# A nanobody against a four-helix bundle

The target was a four-helix bundle protein from Candidatus Woesebacteria, possibly one domain of it: MSSSFGGIPRSLERGGCHKITKKFPKDELYGVISQLRRASSSVPANIVEGFYRHSTKELINFLFNARGSTGEVIYFLLLSKDLGYIDQERYIKMREKCELLAMSINALINSLNKK

The starting binder was a nanobody of 122 residues: QVQLVESGGGSAQPGGSLRLSCAVSGSTSNIIFAGWFRQAPGKQRELVARIIREDDATNYADSVKGRFTISRDNGWNTVYLQSNSLKPEDSAVYYCNVVTAYDGFWLLKAYWGQGTQVTVSS

Here is the predicted structure of the unmutated complex.
């Protein structure tokens, strides 16, 4: 079975940031909308890129990048909440998903570093 | 949940071959990557080979490229490592690894087997 190699996994878009930003003011198209969509897309992109690398060190570096992008998603979610684009409850739910993701990335990194 | 059991390890002479198998039980539909890692005594665990579910793209450590082949069955219930032209430096415990993703990449889980010993005589 072949899949779109260059495509961003649809699940991130369906589970969050692309969908939620559709309701944001159009003035944010090149601001918060762009940054939140970029950061959320970067998470799976870095994970996939890391698994295409042949060394454990390179894989870990891409996992660090994915973790960094997860932090950016959390930041732009917080900014979106402070600007009134999402409410506190939605911000907390999405932040908790991001925190779980960061924890799972950390667990994978730690497993790869075992001696 | 996913559980992994490796088999096919053992002893080989230099230049020989072994076929490692990783039996994957539980829910396999959310697997996004599978791979083989190895760890020799006193060394860090290193990637040997990896296969990506989306396009079956493979990647290999430089030290095994051209000698080892990773593959899987259609259902991702078994992941294989065909290890040819074995060298003493290939001696290690080999671990199967599977990564699953839920809700897109929002929930990642890594699973590891218990390992299977490969020993290549010097």
């Amino acid at each position: 079975m072949s899949s779109s190699f260059g495509g961003i996994p649809r699940s991130l878009e369906r589970g969050g940031c692309h969908k939620i930003t559709k309701k944001f003011p159009k003035d944010e198209l090149y601001g918060v909308i762009s940054q939140l969509r970029r950061a959320s897309s970067s998470v799976p992109a870095n994970i996939v890129e890391g698994f295409y690398r042949h060394s454990t060190k390179e894989l870990i570096n891409f996992l660090f990048n994915a973790r960094g992008s997860t932090g950016e998603v959390i930041y732009f979610l917080l900014l979106s909440k402070d600007l009134g684009y999402i409410d506190q409850e939605r911000y907390i739910k999405m932040r908790e998903k991001c925190e779980l993701l960061a924890m799972s990335i950390n667990a994978l990194i730690n497993s790869l570093n075992k001696k | 949940q996913v559980q992994l059991v490796e088999s096919g390890g053992g002893s080989a002479q230099p230049g020989g071959s072994l076929r490692l198998s990783c039996a994957v039980s539980g829910s396999t539909s959310n697997i996004i990557f599978a791979g083989w890692f190895r760890q020799a005594p006193g060394k860090q665990r290193e990637l040997v080979a990896r296969i990506i579910r989306e396009d079956d793209a493979t990647n290999y450590a430089d030290s095994v490229k051209g000698r080892f082949t990773i593959s899987r069955d259609n259902g991702w219930n078994t992941v294989y490592l065909q290890s040819n032209s074995l060298k003493p430096e290939d001696s290690a415990v080999y671990y199967c690894n599977v990564v699953t993703a839920y809700d897109g990449f929002w929930l990642l889980k890594a699973y590891w087997g218990q390992g299977t010993q490969v020993t290549v005589s010097s």

The site was mostly helical. It included target Ile47, Val48, Phe51 and Tyr52, the loop after them, a helix running past Lys97 to Leu112, and residues near the N-terminus. The nanobody met it with all three CDRs and part of its framework. Residues are numbered sequentially along each chain, not by an antibody scheme.

Nothing here was measured: structures and outcomes alike were predicted. Each candidate carried one substitution and was compared with the baseline, the best design up to that point.

## CDR3 and the edge of CDR2

Phe105Leu, in CDR3, was predicted to be harmless. The phenylalanine had packed against target Pro9, Ile47 and Val48, whereas leucine lay against Ile8 and Pro44. Elsewhere, binder Trp106 traded target Lys97 for Ser40, and framework Gln39 and Gln44 gained hydrogen bonds to the target's C-terminal end. Either hydrophobic side chain apparently found partners here, and the baseline stayed as it was.

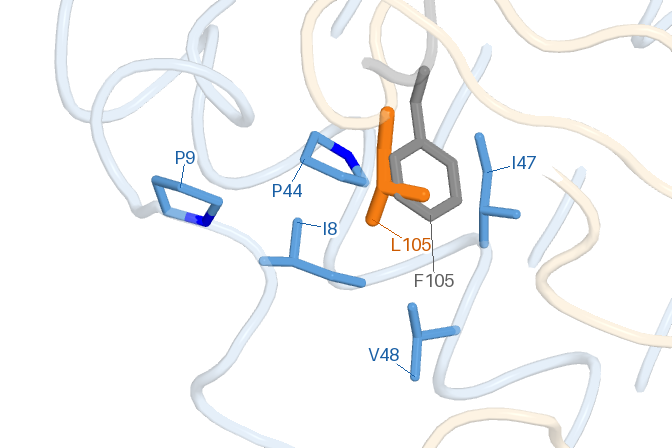
Phe105Leu near target Ile8, Pro9, Pro44, Ile47 and Val48, with the old side chain gray, the new one orange and target residues blue. In every panel, a dashed line is a polar contact in that particular model; the description keeps to bonds found in a majority of the models.

Val99Gly, also in CDR3, was expected to hurt. The valine had rested on target Phe51, and with glycine no reliable complex emerged. Removing the side chain probably cost nonpolar contact with the ring, and may also have loosened the loop.

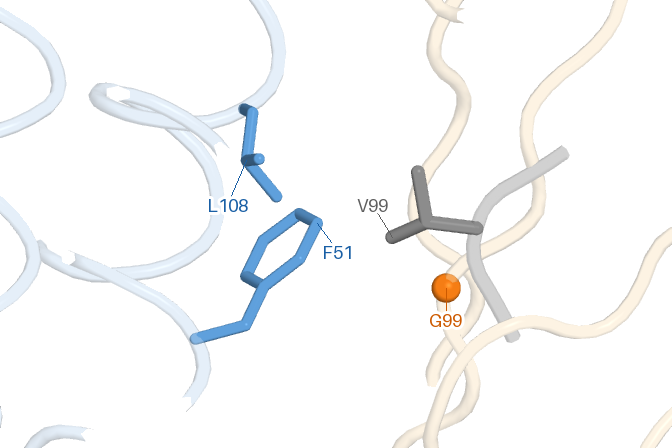
Val99Gly beside target Phe51 and Leu108.

In CDR2, Ala57Val was predicted to be harmless but no help. Both side chains packed on target Tyr52, so the added methyl groups found no new partner. Binder Leu107 picked up target Leu100, while binder Phe105 lost target Pro9. Alanine was retained.

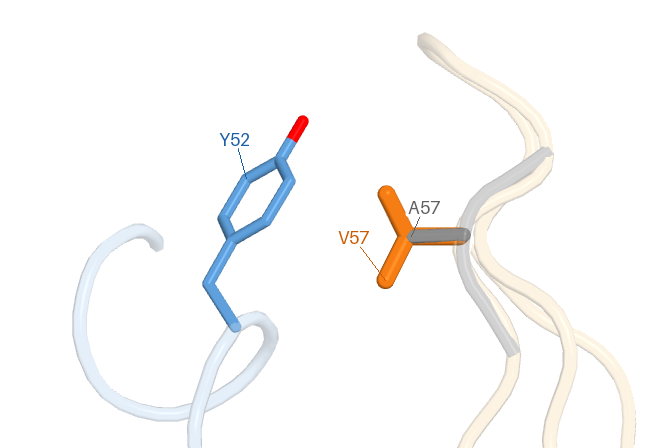
Ala57Val beside target Tyr52, with the old binder laid onto the new pose.

A reduction in affinity was expected from Trp106Asn. This CDR3 tryptophan had covered target Leu12, Cys98 and Lys97, whose long side chain is nonpolar up to its charged tip. The asparagine variant could not be placed with confidence, plausibly because a small polar amide is a poor replacement for a broad indole ring.

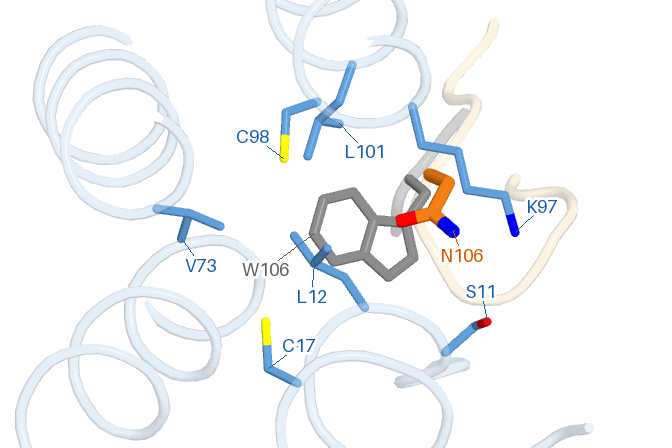
Trp106Asn among target Leu12, Lys97, Cys98 and Leu101.

Leu108Phe, further along CDR3, was expected to enhance affinity greatly. The leucine had packed on target Ile47 and Leu101, and its backbone had hydrogen-bonded to Ser104. Phenylalanine preserved all of this and also packed on target Ser104, Ile105 and Leu108, suggesting a good fit to this largely hydrophobic surface.

The change was not purely local. Framework Gln39, Gln44 and Arg45 gained hydrogen bonds, while binder Asp55 lost its bond to target Tyr52 and binder Trp106 left target Leu12. This candidate became the baseline.

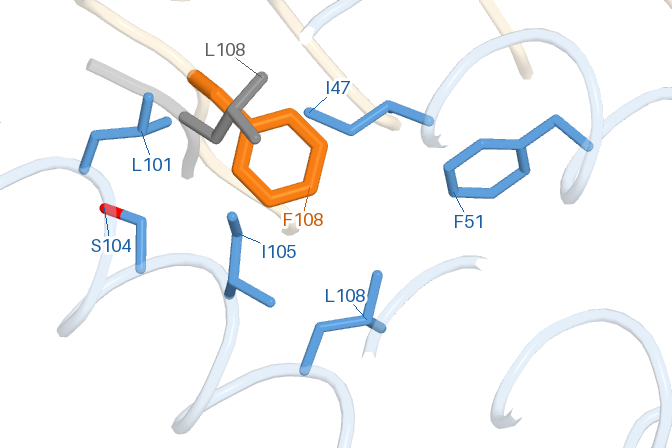
Leu108Phe among target Ile47, Leu101, Ser104, Ile105 and Leu108.

## The CDR2 strand and the CDR3 loop

Arg50Tyr, in CDR2, was predicted to be very harmful. The arginine had packed on target Phe51 and hydrogen-bonded to the backbone of Phe51 and Arg53. Tyrosine yielded no trustworthy model of the complex, perhaps because a rigid ring could not adapt to a space so close to the target's main chain.

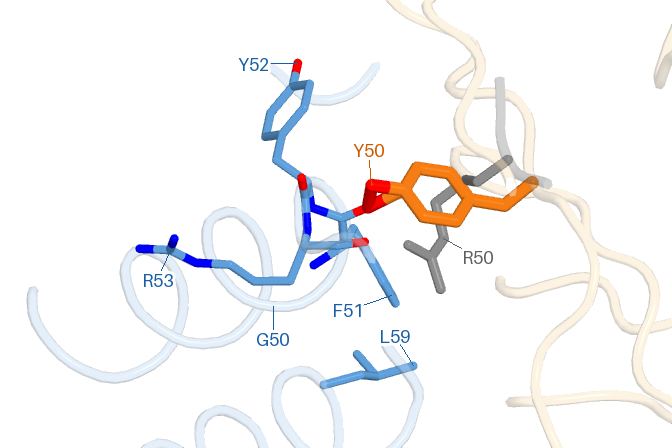
Arg50Tyr near target Gly50, Phe51, Tyr52 and Arg53.

Trp106Met was expected to hurt. In this baseline the tryptophan spanned target Val73, Lys97, Cys98 and Leu101, but methionine reached only Leu12 and Lys97. Together with the asparagine result, this suggested that the position benefited from a broad ring as well as from nonpolar character.

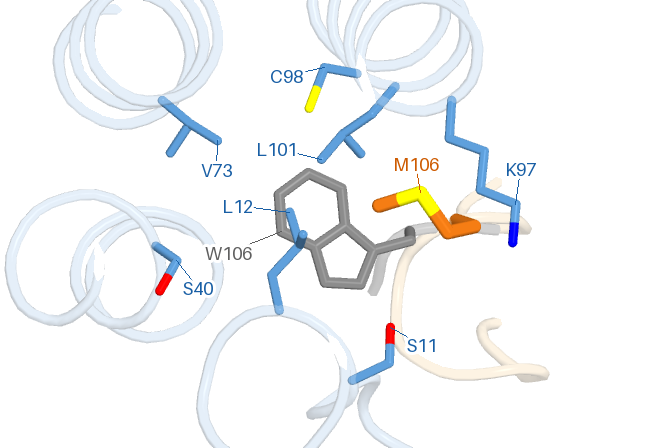
Trp106Met among target Leu12, Val73, Lys97, Cys98 and Leu101.

For Asn97Glu, at the base of CDR3, the prediction was a large reduction in affinity. The asparagine had only grazed target Phe51, yet glutamate left the binding mode uncertain. So slight a contact did not explain the result, although burying a negative charge near nonpolar residues could have been costly.

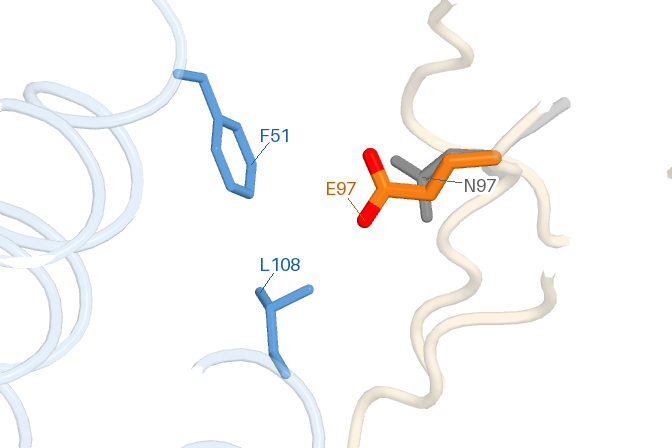
Asn97Glu near target Phe51 and Leu108.

Val99Ala was predicted to be very harmful too. As with glycine, the valine's packing on target Phe51 gave way to an unresolved complex. A lone methyl group seemed too little to support the ring, and Val99 stayed.

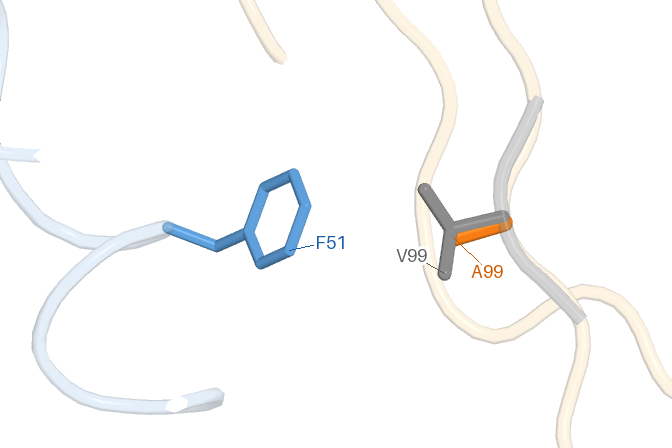
Val99Ala beside target Phe51, with the variant laid onto the earlier design's pose.

## Around target Phe51 and its neighboring helix

Phe33Trp, in CDR1, was expected to hurt badly. The phenylalanine had lain against target Val48 and Phe51, and no convincing arrangement was found with tryptophan. The larger ring may have overfilled the space.

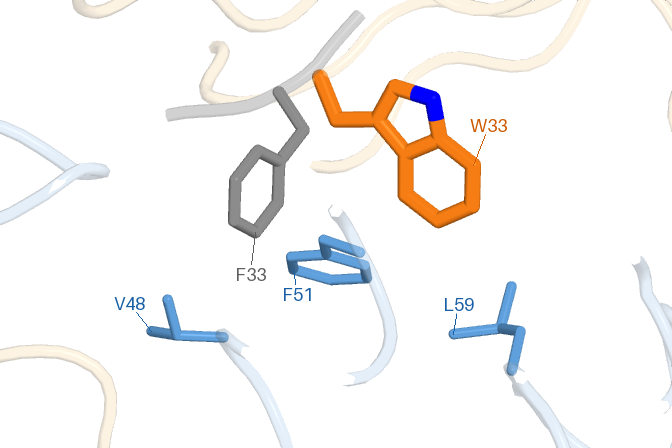
Phe33Trp near target Val48, Phe51 and Leu59.

Phe33Arg was likewise expected to reduce affinity sharply. It too produced no dependable complex, and it would have put a long, charged side chain where phenylalanine had met the nonpolar target Val48 and Phe51. Both bulk and charge were plausible causes.

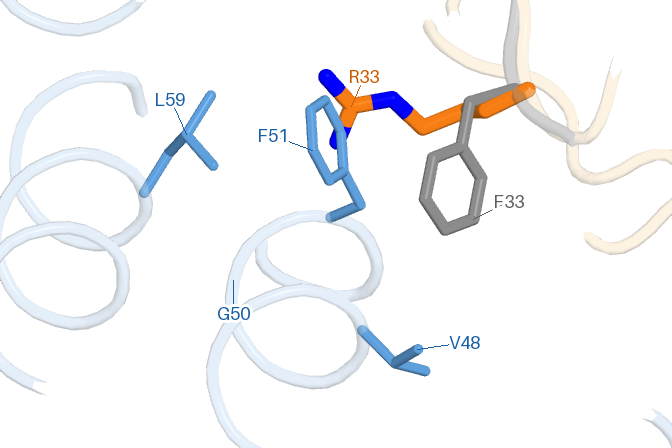
Phe33Arg near target Val48 and Phe51, with the variant laid onto the earlier design's pose.

Back in CDR3, Phe108Val was predicted to be very harmful. The ring had packed on target Ile47, Leu101, Ser104, Ile105 and Leu108, while the valine variant could not be positioned reliably. Lost packing may have contributed, but without a credible structure the cause remained open. Phe108 was kept.

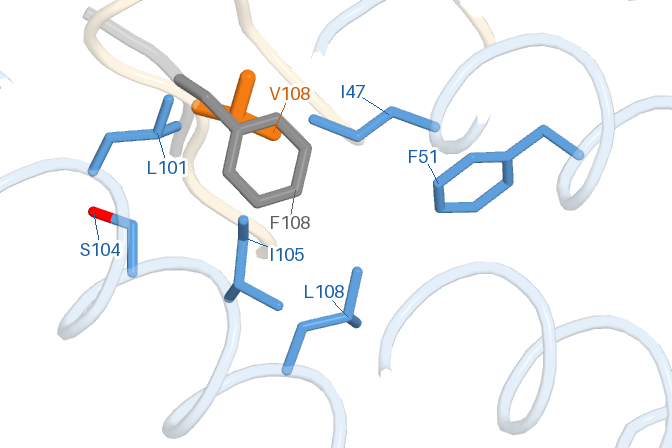
Phe108Val among target Ile47, Leu101, Ser104, Ile105 and Leu108.

Arg50Thr was expected to help. Threonine kept a hydrogen bond to the backbone of target Phe51, but gave up arginine's packing on that residue and its bond to the Arg53 backbone. Binder Asp55 regained its hydrogen bond to target Tyr52, and framework Gln44 and Leu47 gained packing on target Asn113 and Ser55, respectively. Binder Asn59 lost its bond to the target Tyr52 backbone.

Set beside the tyrosine result, this suggested that a compact polar side chain let the surrounding residues settle more comfortably. The substitution joined Leu108Phe in the baseline.

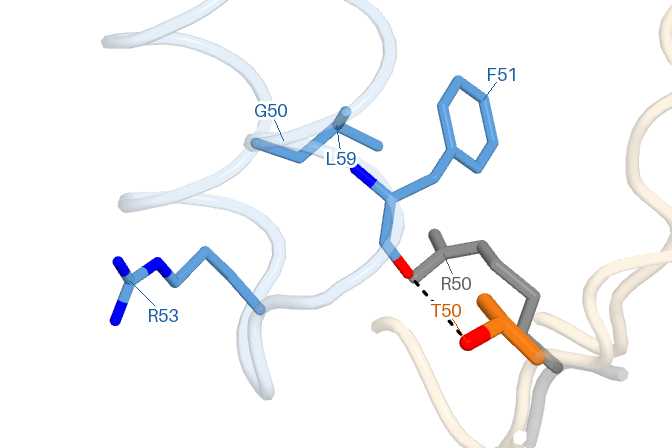
Arg50Thr near target Gly50, Phe51 and Arg53.

Phe33Val was predicted to be helpful. Valine lost the contact with target Val48 but stayed on Phe51, while binder Ala57 gained packing on target Tyr52 and binder Trp106 on target Met94. Considering tryptophan and arginine as well, the position appeared to prefer a small nonpolar residue, perhaps because it allowed a closer approach elsewhere. Val33 was carried forward.

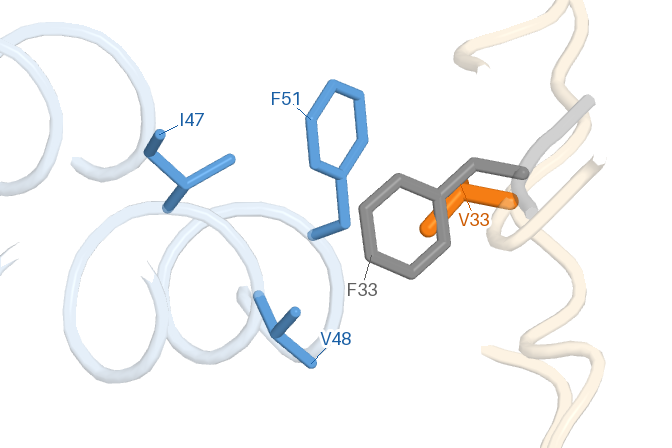
Phe33Val near target Ile47, Val48 and Phe51.

## Contacts from CDR2 and CDR3

Asn59Gln, in CDR2, was predicted to be harmless. The asparagine had hydrogen-bonded to the backbone of target Phe51 and packed on Tyr52. The longer glutamine lost that bond but packed on both Tyr52 and His54, apparently an even exchange. The baseline was unchanged.

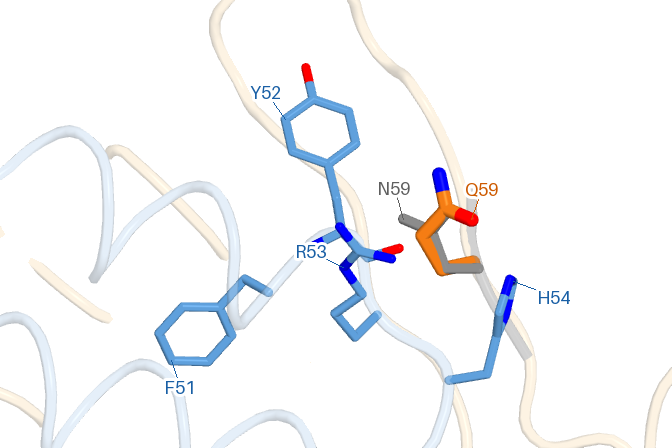
Asn59Gln near target Phe51, Tyr52 and His54.

Gly104Asn was expected neither to help nor to hurt. This CDR3 glycine had only brushed target Ser11 and Gly15, and asparagine packed on Gly15. There seemed to be room for a side chain but little to gain from this one, so glycine remained.

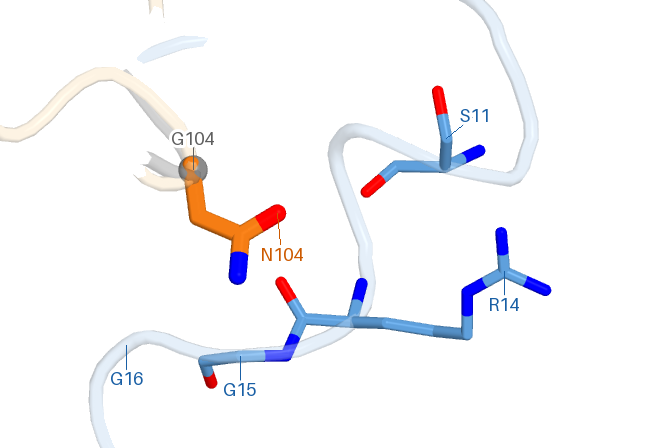
Gly104Asn near target Ser11, Arg14, Gly15 and Gly16.

Phe108Thr was predicted to be harmless. Threonine lost the ring's packing on target Ile47, Leu101, Ser104 and Ile105, retaining only the backbone hydrogen bond to Ser104. New packing elsewhere may have compensated: binder Thr50 on target Phe51, binder Ile52 on target Val48, and binder Phe105 on target Gly16.

The contacts did not explain why threonine was tolerated when the similarly sized valine was not. The baseline had acquired Thr50 and Val33 in between, so the two were not tested on equal terms. Phenylalanine stayed.

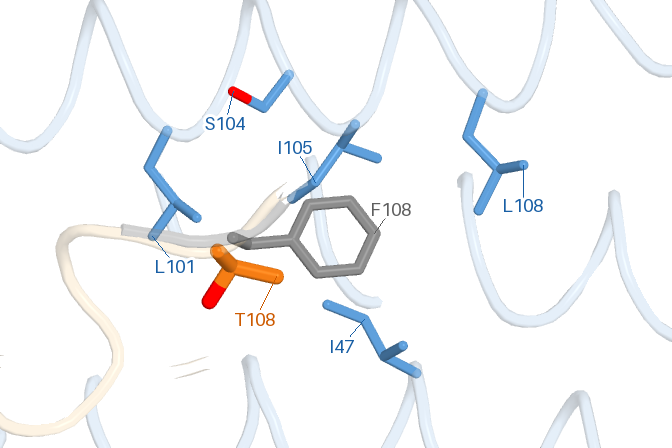
Phe108Thr among target Ile47, Leu101, Ser104, Ile105 and Leu108.

## The interface as a whole

The best design was Phe33Val/Arg50Thr/Leu108Phe, which was expected to enhance affinity greatly over the start and had a confidently modelled interface: QVQLVESGGGSAQPGGSLRLSCAVSGSTSNIIVAGWFRQAPGKQRELVATIIREDDATNYADSVKGRFTISRDNGWNTVYLQSNSLKPEDSAVYYCNVVTAYDGFWLFKAYWGQGTQVTVSS

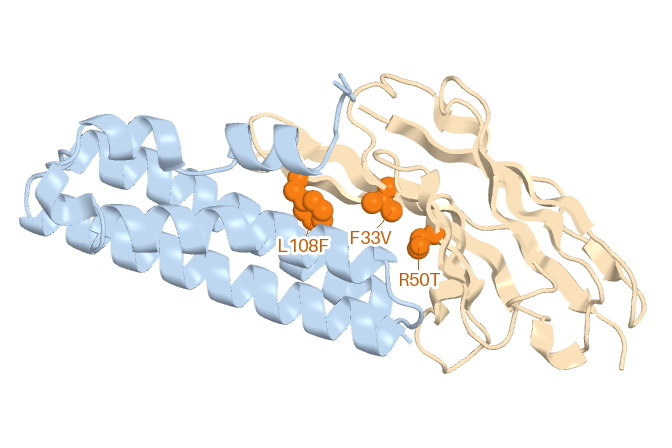
The final complex, with the target pale blue, the binder pale orange and the side chains that differ from the start as orange spheres.

The predictions favored a close fit around target Phe51. On the binder this meant a small nonpolar valine at position 33, valine rather than anything smaller at 99, and a compact threonine at 50, hydrogen-bonded to the target's backbone. They disfavored tryptophan or arginine at 33, tyrosine at 50 and glutamate at 97.

On the helix carrying target Lys97 to Ile105, they favored aromatic side chains from CDR3. Tryptophan at binder position 106 outdid both methionine and asparagine. Phenylalanine at binder position 108 brought the largest predicted gain and valine a large loss, although threonine's tolerance in a later baseline showed that the ring was not always required.

Binder positions 57, 59, 104 and 105 each accepted the one alternative tried. The salt bridge from binder Asp103 to target Lys97, and the packing of framework Phe37 and Trp112 on target Leu112, were present in both the starting and final models but were never tested by substitution. Overall, the predictions favored broad rings against the Lys97 helix and compact side chains around target Phe51, with no added bulk or charge crowding that ring.